# Interface edits in a nanobody designed against 3-isopropylmalate dehydratase

The starting design was a nanobody (VHH) modelled against strands and adjoining loops of the small subunit of 3-isopropylmalate dehydratase from Clostridia. The structures and binding effects described here, however plausible, were computed rather than measured.

Target sequence: MVPIFRGKVWKFGDNVDTGQILPGQYLTLTDPHELAQHAMESIRPGFASLVQPGDLIVAGHNFGTGSSREHAAKALKYAGIAAVLAESIARIFFRNAFNIGMAAIPVKGISSMVTEGDWLEIDLHQGIVINLTTGRYISFAPLPSVMLAILAEGGIIPYTTKLLTQERGINV

Starting nanobody: QVQLQESGGGLVQAGGSLRLSCAASGNPISLYIMGWYRQAPGKEREFVAAINTRDSAFYADSVKGRFTISRDNAKNTVYLQMNSLKPEDTAVYYCASLKYDYWGQGTQVTVSS

Structure prediction before any mutation:
Amino acid sequence: MVPIFRGKVWKFGDNVDTGQILPGQYLTLTDPHELAQHAMESIRPGFASLVQPGDLIVAGHNFGTGSSREHAAKALKYAGIAAVLAESIARIFFRNAFNIGMAAIPVKGISSMVTEGDWLEIDLHQGIVINLTTGRYISFAPLPSVMLAILAEGGIIPYTTKLLTQERGINV
Amino acid sequence: QVQLQESGGGLVQAGGSLRLSCAASGNPISLYIMGWYRQAPGKEREFVAAINTRDSAFYADSVKGRFTISRDNAKNTVYLQMNSLKPEDTAVYYCASLKYDYWGQGTQVTVSS
Repeated sequence: MVPIFRGKVWKFGDNVDTGQILPGQYLTLTDPHELAQHAMESIRPGFASLVQPGDLIVAGHNFGTGSSREHAAKALKYAGIAAVLAESIARIFFRNAFNIGMAAIPVKGISSMVTEGDWLEIDLHQGIVINLTTGRYISFAPLPSVMLAILAEGGIIPYTTKLLTQERGINV
Repeated sequence: QVQLQESGGGLVQAGGSLRLSCAASGNPISLYIMGWYRQAPGKEREFVAAINTRDSAFYADSVKGRFTISRDNAKNTVYLQMNSLKPEDTAVYYCASLKYDYWGQGTQVTVSS
């Protein structure tokens, strides 16, 4: 079942790159929980300690540009971010986020309808985001069904594991 | 296509209660996020309450604790129970299906002091 997200917004501007999401000095860390402690530390002091599970990021254009490494997406997910909504999202960041079970959703007009601390609800099946604080809402094109399935399983590895298990069960 | 029809508005004294109904025809309302909005004379339309497809509700701060949104899927109807009404609640109340931007015609609620 495709999740419905409801969470409090952390708002950022345009051109938030992977080095701003996770400073390059931490790229040698491999434990996602260690990465999470440093999420956004250069542009939002205290972010990692204040984020609650299920919180959302809203950003402007070009979110996640820079490195193709998945460290930035992992840092955000393991800090507790359930989804990123942005005017536009770098292609590699988009892929990395979904591969680890974090939604990254381009929504044209999202920046202008959201203030930091607002509550949003996102229904990926219907392709709608609602600002529950203000009542404003925007429709967006629903994601392809395979992307929603990957998200529902928690990422590409659990998704492909489930797929292979079902194929073996069918062949028995 | 959904058609929405509000009812249950009227004149009530401050502190009183009203229950608004939003009867839907066409597609089942269980498939949509449903909301209530209101508009007082000379003001912009404002959010009151919403209920998602899993029956989880959310309320504007100004009505939280006083109003309850619910739905009856068998009757294809959304309700707004309004308790402890104040003169500031006087407005035309609109039911909406948010994804497809379908709106009812509105029902007048007037709260006298």

Residues are numbered sequentially along each chain, not by an antibody scheme. In CDR2, binder Arg54 reached the target's N-terminus, Ser56 and Ala57 hydrogen-bonded to target Arg6, and Phe58 lay against target Trp119 and Leu132. Binder Ile33 of CDR1 and Leu98 of CDR3 met at target Ile130, while framework residues Tyr37 and Phe47 covered target Gly135. Further hydrogen bonds engaged target Glu121, Gln126, Tyr137 and Ser139. Each mutant was compared with its parent, the best design up to that point.

## 1. Arg54→Trp

Arg54→Trp in CDR2 caused a large fall in predicted affinity. The arginine had hydrogen-bonded to the backbone of target Val2 and rested on Ile4, whereas the mutant could not be placed reliably. A rigid indole probably could not reproduce the reach of arginine's flexible chain and polar tip.

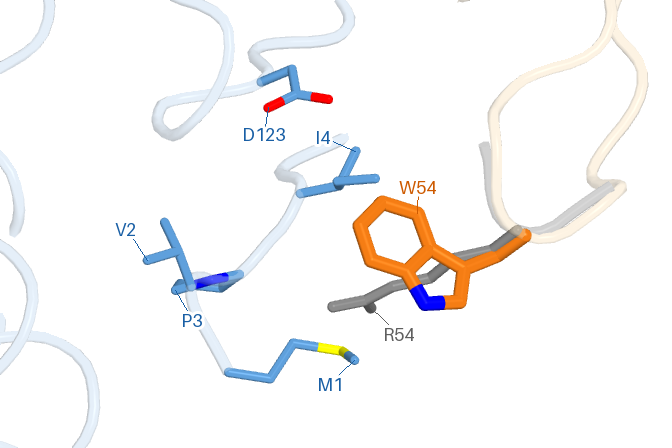
Arg54→Trp is overlaid on the parent's pose, with the old side chain in gray, the new one in orange, and target Met1, Val2, Pro3, Ile4 and Asp123 in blue. In every panel, a dashed line is a polar contact in that particular model; only those that persist from model to model count as bonds in the text.

## 2. Ala57→Gln

With Ala57→Gln in CDR2, predicted affinity fell sharply. Alanine had bonded to target Arg6 through its backbone, which glutamine could in principle also do, yet no dependable binding geometry emerged. The contacts did not explain the loss.

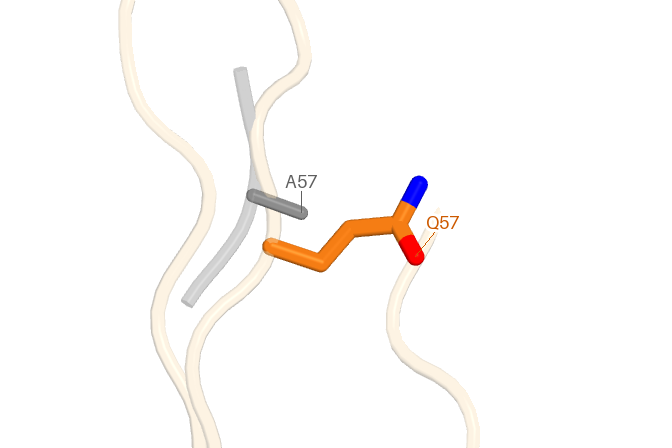
Ala57→Gln is shown with no target residue near enough to be drawn.

## 3. Asp101→Tyr

The CDR3 edit Asp101→Tyr greatly lowered predicted affinity. The parent's aspartate had hydrogen-bonded to target Tyr137, and the mutant's position on the target was uncertain. A compact carboxylate is a good acceptor for a tyrosine hydroxyl, and a much larger ring may have been unable to take its place.

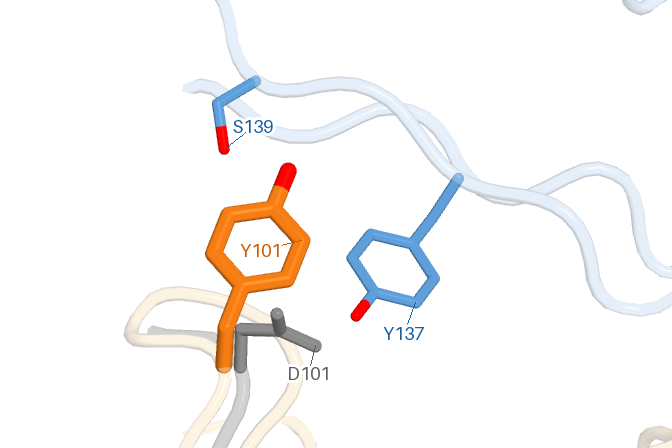
Asp101→Tyr is shown beside target Tyr137 and Ser139.

## 4. Leu98→Phe

Predicted affinity fell with Leu98→Phe in CDR3. Leucine had nestled against target Ile130 and Tyr137, but the mutant gave no trustworthy complex. Since both side chains are hydrophobic, this strand surface presumably suited leucine's size and shape better than a flat ring.

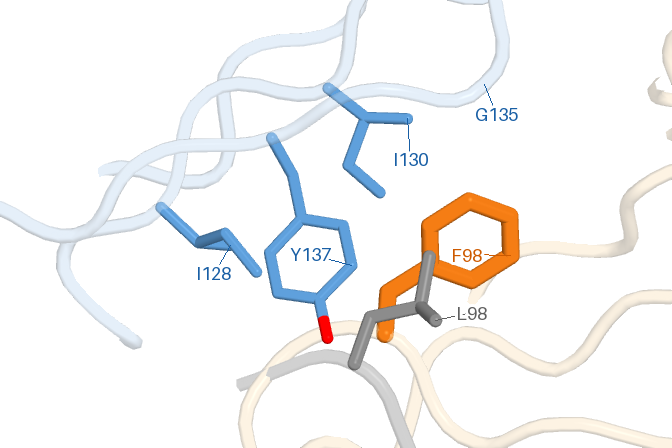
Leu98→Phe is shown with target Ile128, Ile130, Gly135 and Tyr137.

## 5. Ile33→Gln

In CDR1, Ile33→Gln produced a steep fall in predicted affinity. Isoleucine had made a nonpolar contact with target Ile130, and the mutant's binding mode was unresolved. Glutamine is longer, more flexible and unbranched at the β-carbon, so it may have fitted this spot poorly.

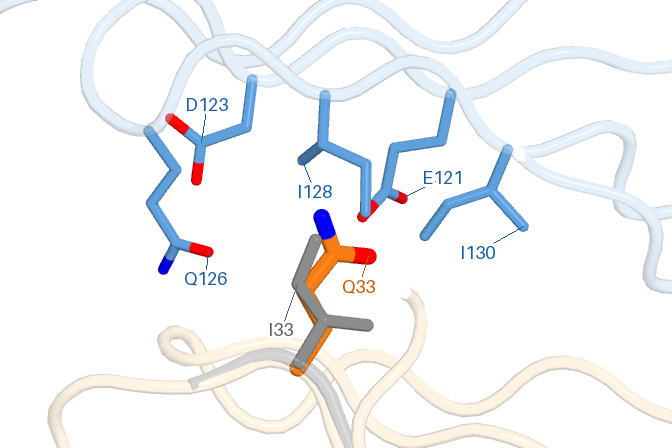
Ile33→Gln is overlaid on the parent's pose near target Glu121, Asp123, Gln126, Ile128 and Ile130.

## 6. Arg54→Tyr

The Arg54→Tyr mutant had lower predicted affinity, leaving the starting design as the parent. No reliable arrangement replaced arginine's contacts with target Val2 and Ile4. The penalty was smaller than for tryptophan, but neither aromatic side chain appeared to suit the target's N-terminus.

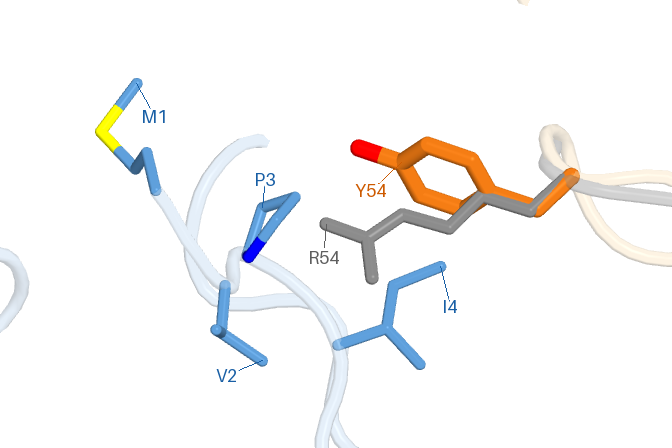
Arg54→Tyr is shown beside target Met1, Val2, Pro3 and Ile4.

## 7. Ala57→Pro

Ala57→Pro raised predicted affinity substantially, and this mutant became the parent. The backbone hydrogen bond to target Arg6 survived while the nanobody shifted on the target. Binder Tyr37 and Arg45 gained hydrogen bonds to the backbones of target Leu132 and Thr134, respectively, and binder Phe47 moved from target Gly135 to Thr133. In exchange, binder Leu31 lost its backbone bond to target Gln126, and binder Leu98 left target Tyr137.

Proline restricts backbone rotation while leaving its carbonyl free to accept a hydrogen bond. It may therefore have helped by holding CDR2 in a favorable shape, which glutamine would not do.

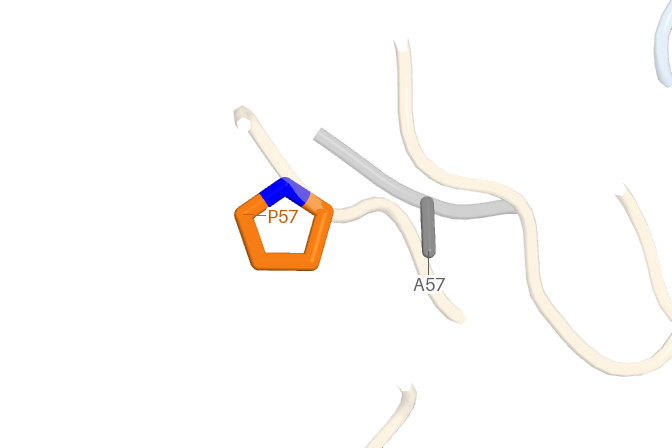
Ala57→Pro is shown without target residues, as none lies close enough.

## 8. Phe58→Thr

Introduced into the Pro57 parent, the CDR2 edit Phe58→Thr sharply reduced predicted affinity. The ring had lain against target Arg6, Trp119 and Leu132, and without it the complex could not be modelled with confidence. Threonine was probably too short and polar to cover this broad patch.

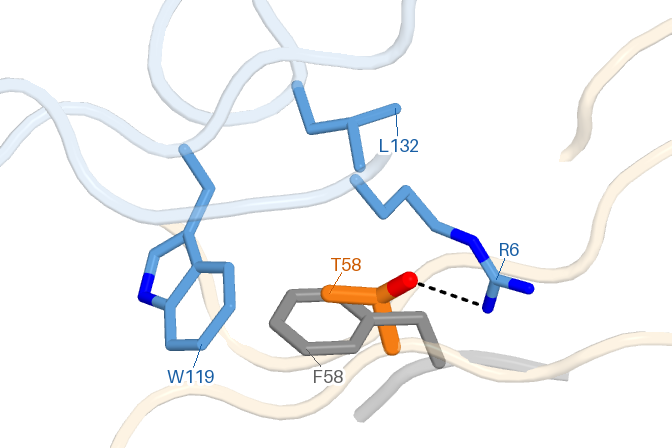
Phe58→Thr is shown with target Arg6, Trp119 and Leu132.

## 9. Arg54→Leu

Arg54→Leu led to a fall in predicted affinity. Leucine still touched target Ile4 but lost the parent's contact with Met1 and its hydrogen bond to the Val2 backbone, suggesting that nonpolar contact supplied only part of arginine's contribution.

The framework contacts gained with Pro57 also disappeared, and binder Phe47 returned to target Gly135. Backbone hydrogen bonds from binder Leu31 to target Gln126 and from binder Leu98 to target Tyr137 appeared but evidently did not compensate.

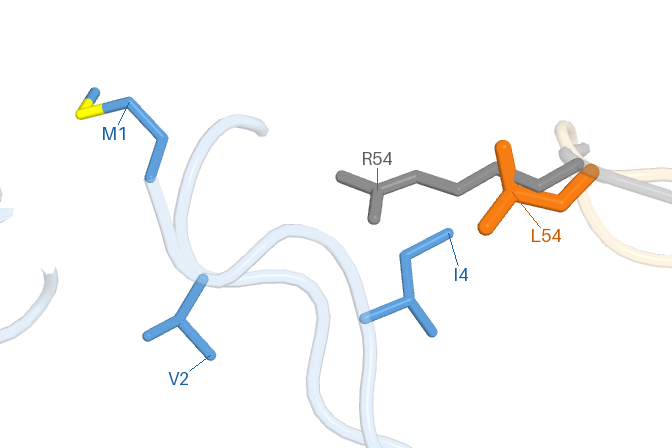
Arg54→Leu is shown next to target Met1, Val2 and Ile4.

## 10. Phe58→Tyr

Adding a hydroxyl through Phe58→Tyr lowered predicted affinity. The ring stayed against target Arg6 and Leu132 but lost Trp119. The framework again gave up the contacts gained with Pro57, while binder Phe47 and Leu98 regained target Gly135 and Tyr137, respectively, and binder Lys99 bonded to the backbone of target Gln126. The hydroxyl may have been difficult to accommodate without displacing the ring.

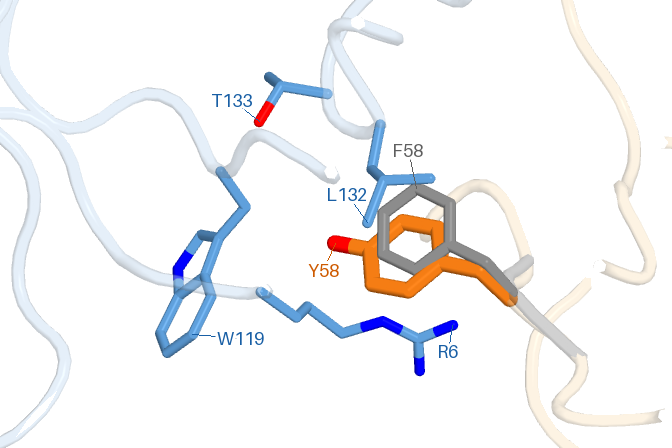
Phe58→Tyr is shown with the parent overlaid on the mutant's pose, near target Arg6, Trp119, Leu132 and Thr133.

## 11. Phe58→Ala

Predicted affinity fell steeply with Phe58→Ala. The edit removed the ring that had covered target Arg6, Trp119 and Leu132, and no convincing placement remained. As with threonine, lost nonpolar surface was the likely cause.

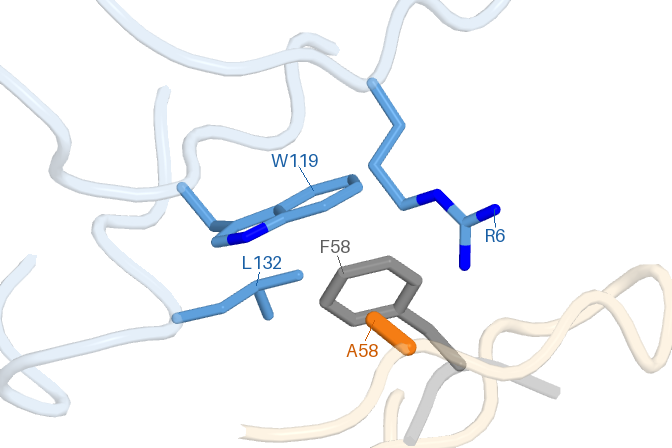
Phe58→Ala is shown beside target Arg6, Trp119 and Leu132.

## 12. Phe58→Leu

The Phe58→Leu mutant showed a large fall in predicted affinity. Leucine nevertheless reached the same target residues, Arg6, Trp119 and Leu132, so its own contacts did not explain the result. Elsewhere, binder Tyr37 came away from target Gly135, and binder Arg45 lost its bond to the backbone of target Thr134. A flat aromatic face may fit against tryptophan and arginine better than a branched aliphatic group does.

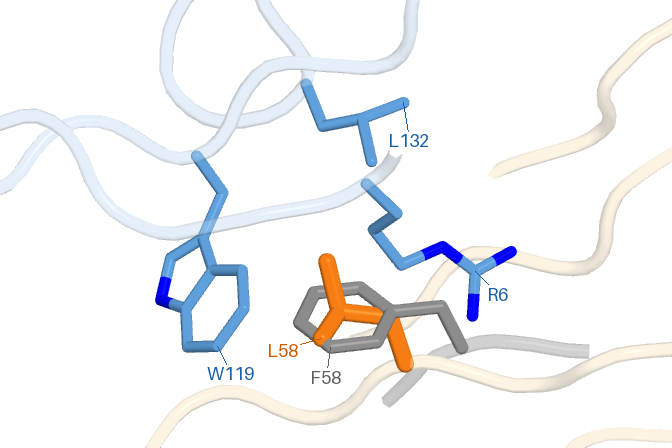
Phe58→Leu is shown among target Arg6, Trp119 and Leu132.

## 13. Ile33→Thr

With Ile33→Thr, predicted affinity rose greatly, and the edit was carried forward alongside Pro57. In the parent, isoleucine had rested against target Glu121 and Ile130. Threonine kept the Ile130 contact and hydrogen-bonded to Glu121. Binder Asn52 meanwhile lost its hydrogen bond and packing with that glutamate, and binder Arg45 lost its bond to target Thr134.

Threonine retains isoleucine's β-branch but offers both a methyl and a hydroxyl, which probably suited this boundary between nonpolar and charged surface. The glutamine result suggested that polarity without the compact shape was insufficient.

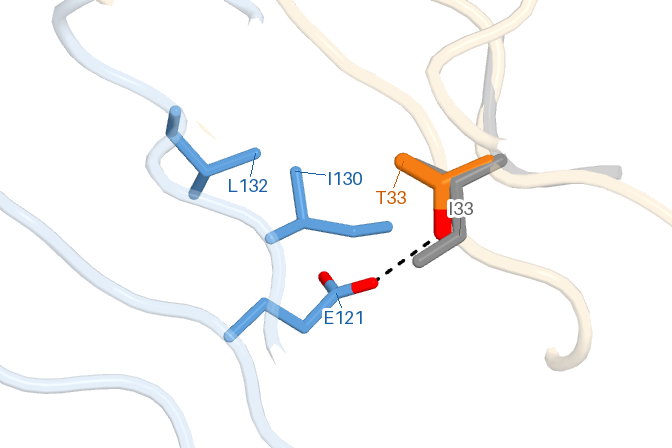
Ile33→Thr is shown with target Glu121, Ile130 and Leu132.

## 14. Pro57→Glu

In the parent carrying Thr33 and Pro57, Pro57→Glu sharply lowered predicted affinity. Proline's backbone had bonded to target Arg6, whereas the mutant had no well-defined binding position, despite a charge complementary to that arginine. Together with the glutamine result at this position, this suggested that loop shape mattered more than an added polar side chain.

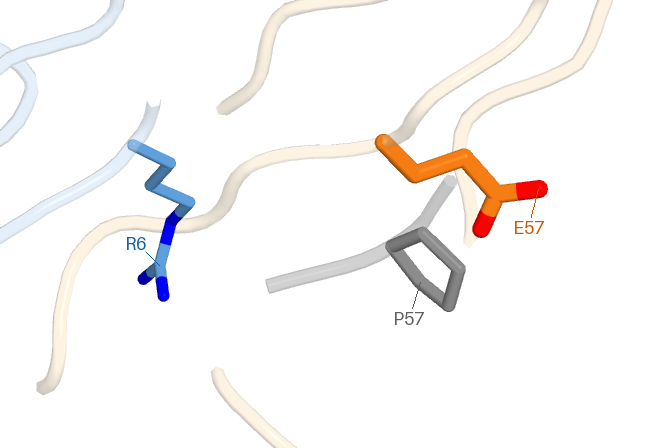
Pro57→Glu is shown near target Arg6.

## 15. Arg54→Asp

The charge reversal Arg54→Asp brought a large fall in predicted affinity. Arginine had touched target Met1 and Ile4 and bonded to the Val2 backbone, but the mutant's contacts could not be assigned reliably. Aspartate probably lacked both the length for that packing and a side-chain donor for a backbone carbonyl.

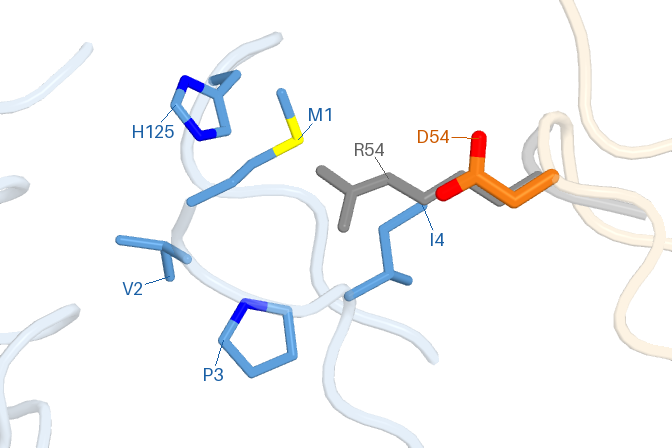
Arg54→Asp is overlaid on the parent's pose beside target Met1, Val2, Pro3, Ile4 and His125.

## The best design and what the target favored

The best design combined Ile33→Thr and Ala57→Pro. Its interface was modelled with confidence, and its predicted affinity was far above that of the starting nanobody.

Final nanobody: QVQLQESGGGLVQAGGSLRLSCAASGNPISLYTMGWYRQAPGKEREFVAAINTRDSPFYADSVKGRFTISRDNAKNTVYLQMNSLKPEDTAVYYCASLKYDYWGQGTQVTVSS

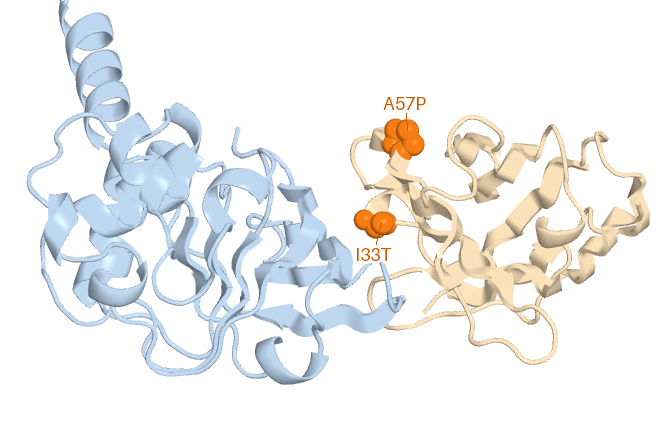
The whole final complex is shown with the target in pale blue, the binder in pale orange, and the side chains from Ile33→Thr and Ala57→Pro as orange spheres.

The predictions favored a CDR2 with a long hydrogen-bond donor, Arg54, at the target's N-terminus, a constrained Pro57 joining Ser56 in bonding to target Arg6, and a nonpolar aromatic ring, Phe58, across target Arg6, Trp119 and Leu132. At binder position 33 they favored a small, β-branched hydroxyl side chain that met both target Glu121 and Ile130. In CDR3, leucine was preferred to phenylalanine at 98, against target Ile130, and aspartate to tyrosine at 101, although Asp101 was not among the final contacts. Binder Tyr37 and Phe47 on the target's Leu132–Gly135 loop, and binder Lys99 at target Gln126 and Ile128, completed the interface but were never varied.

The predictions argued against aromatic, acidic or purely aliphatic replacements at binder position 54, long polar side chains at 33 and 57, and either removing or hydroxylating the ring at 58.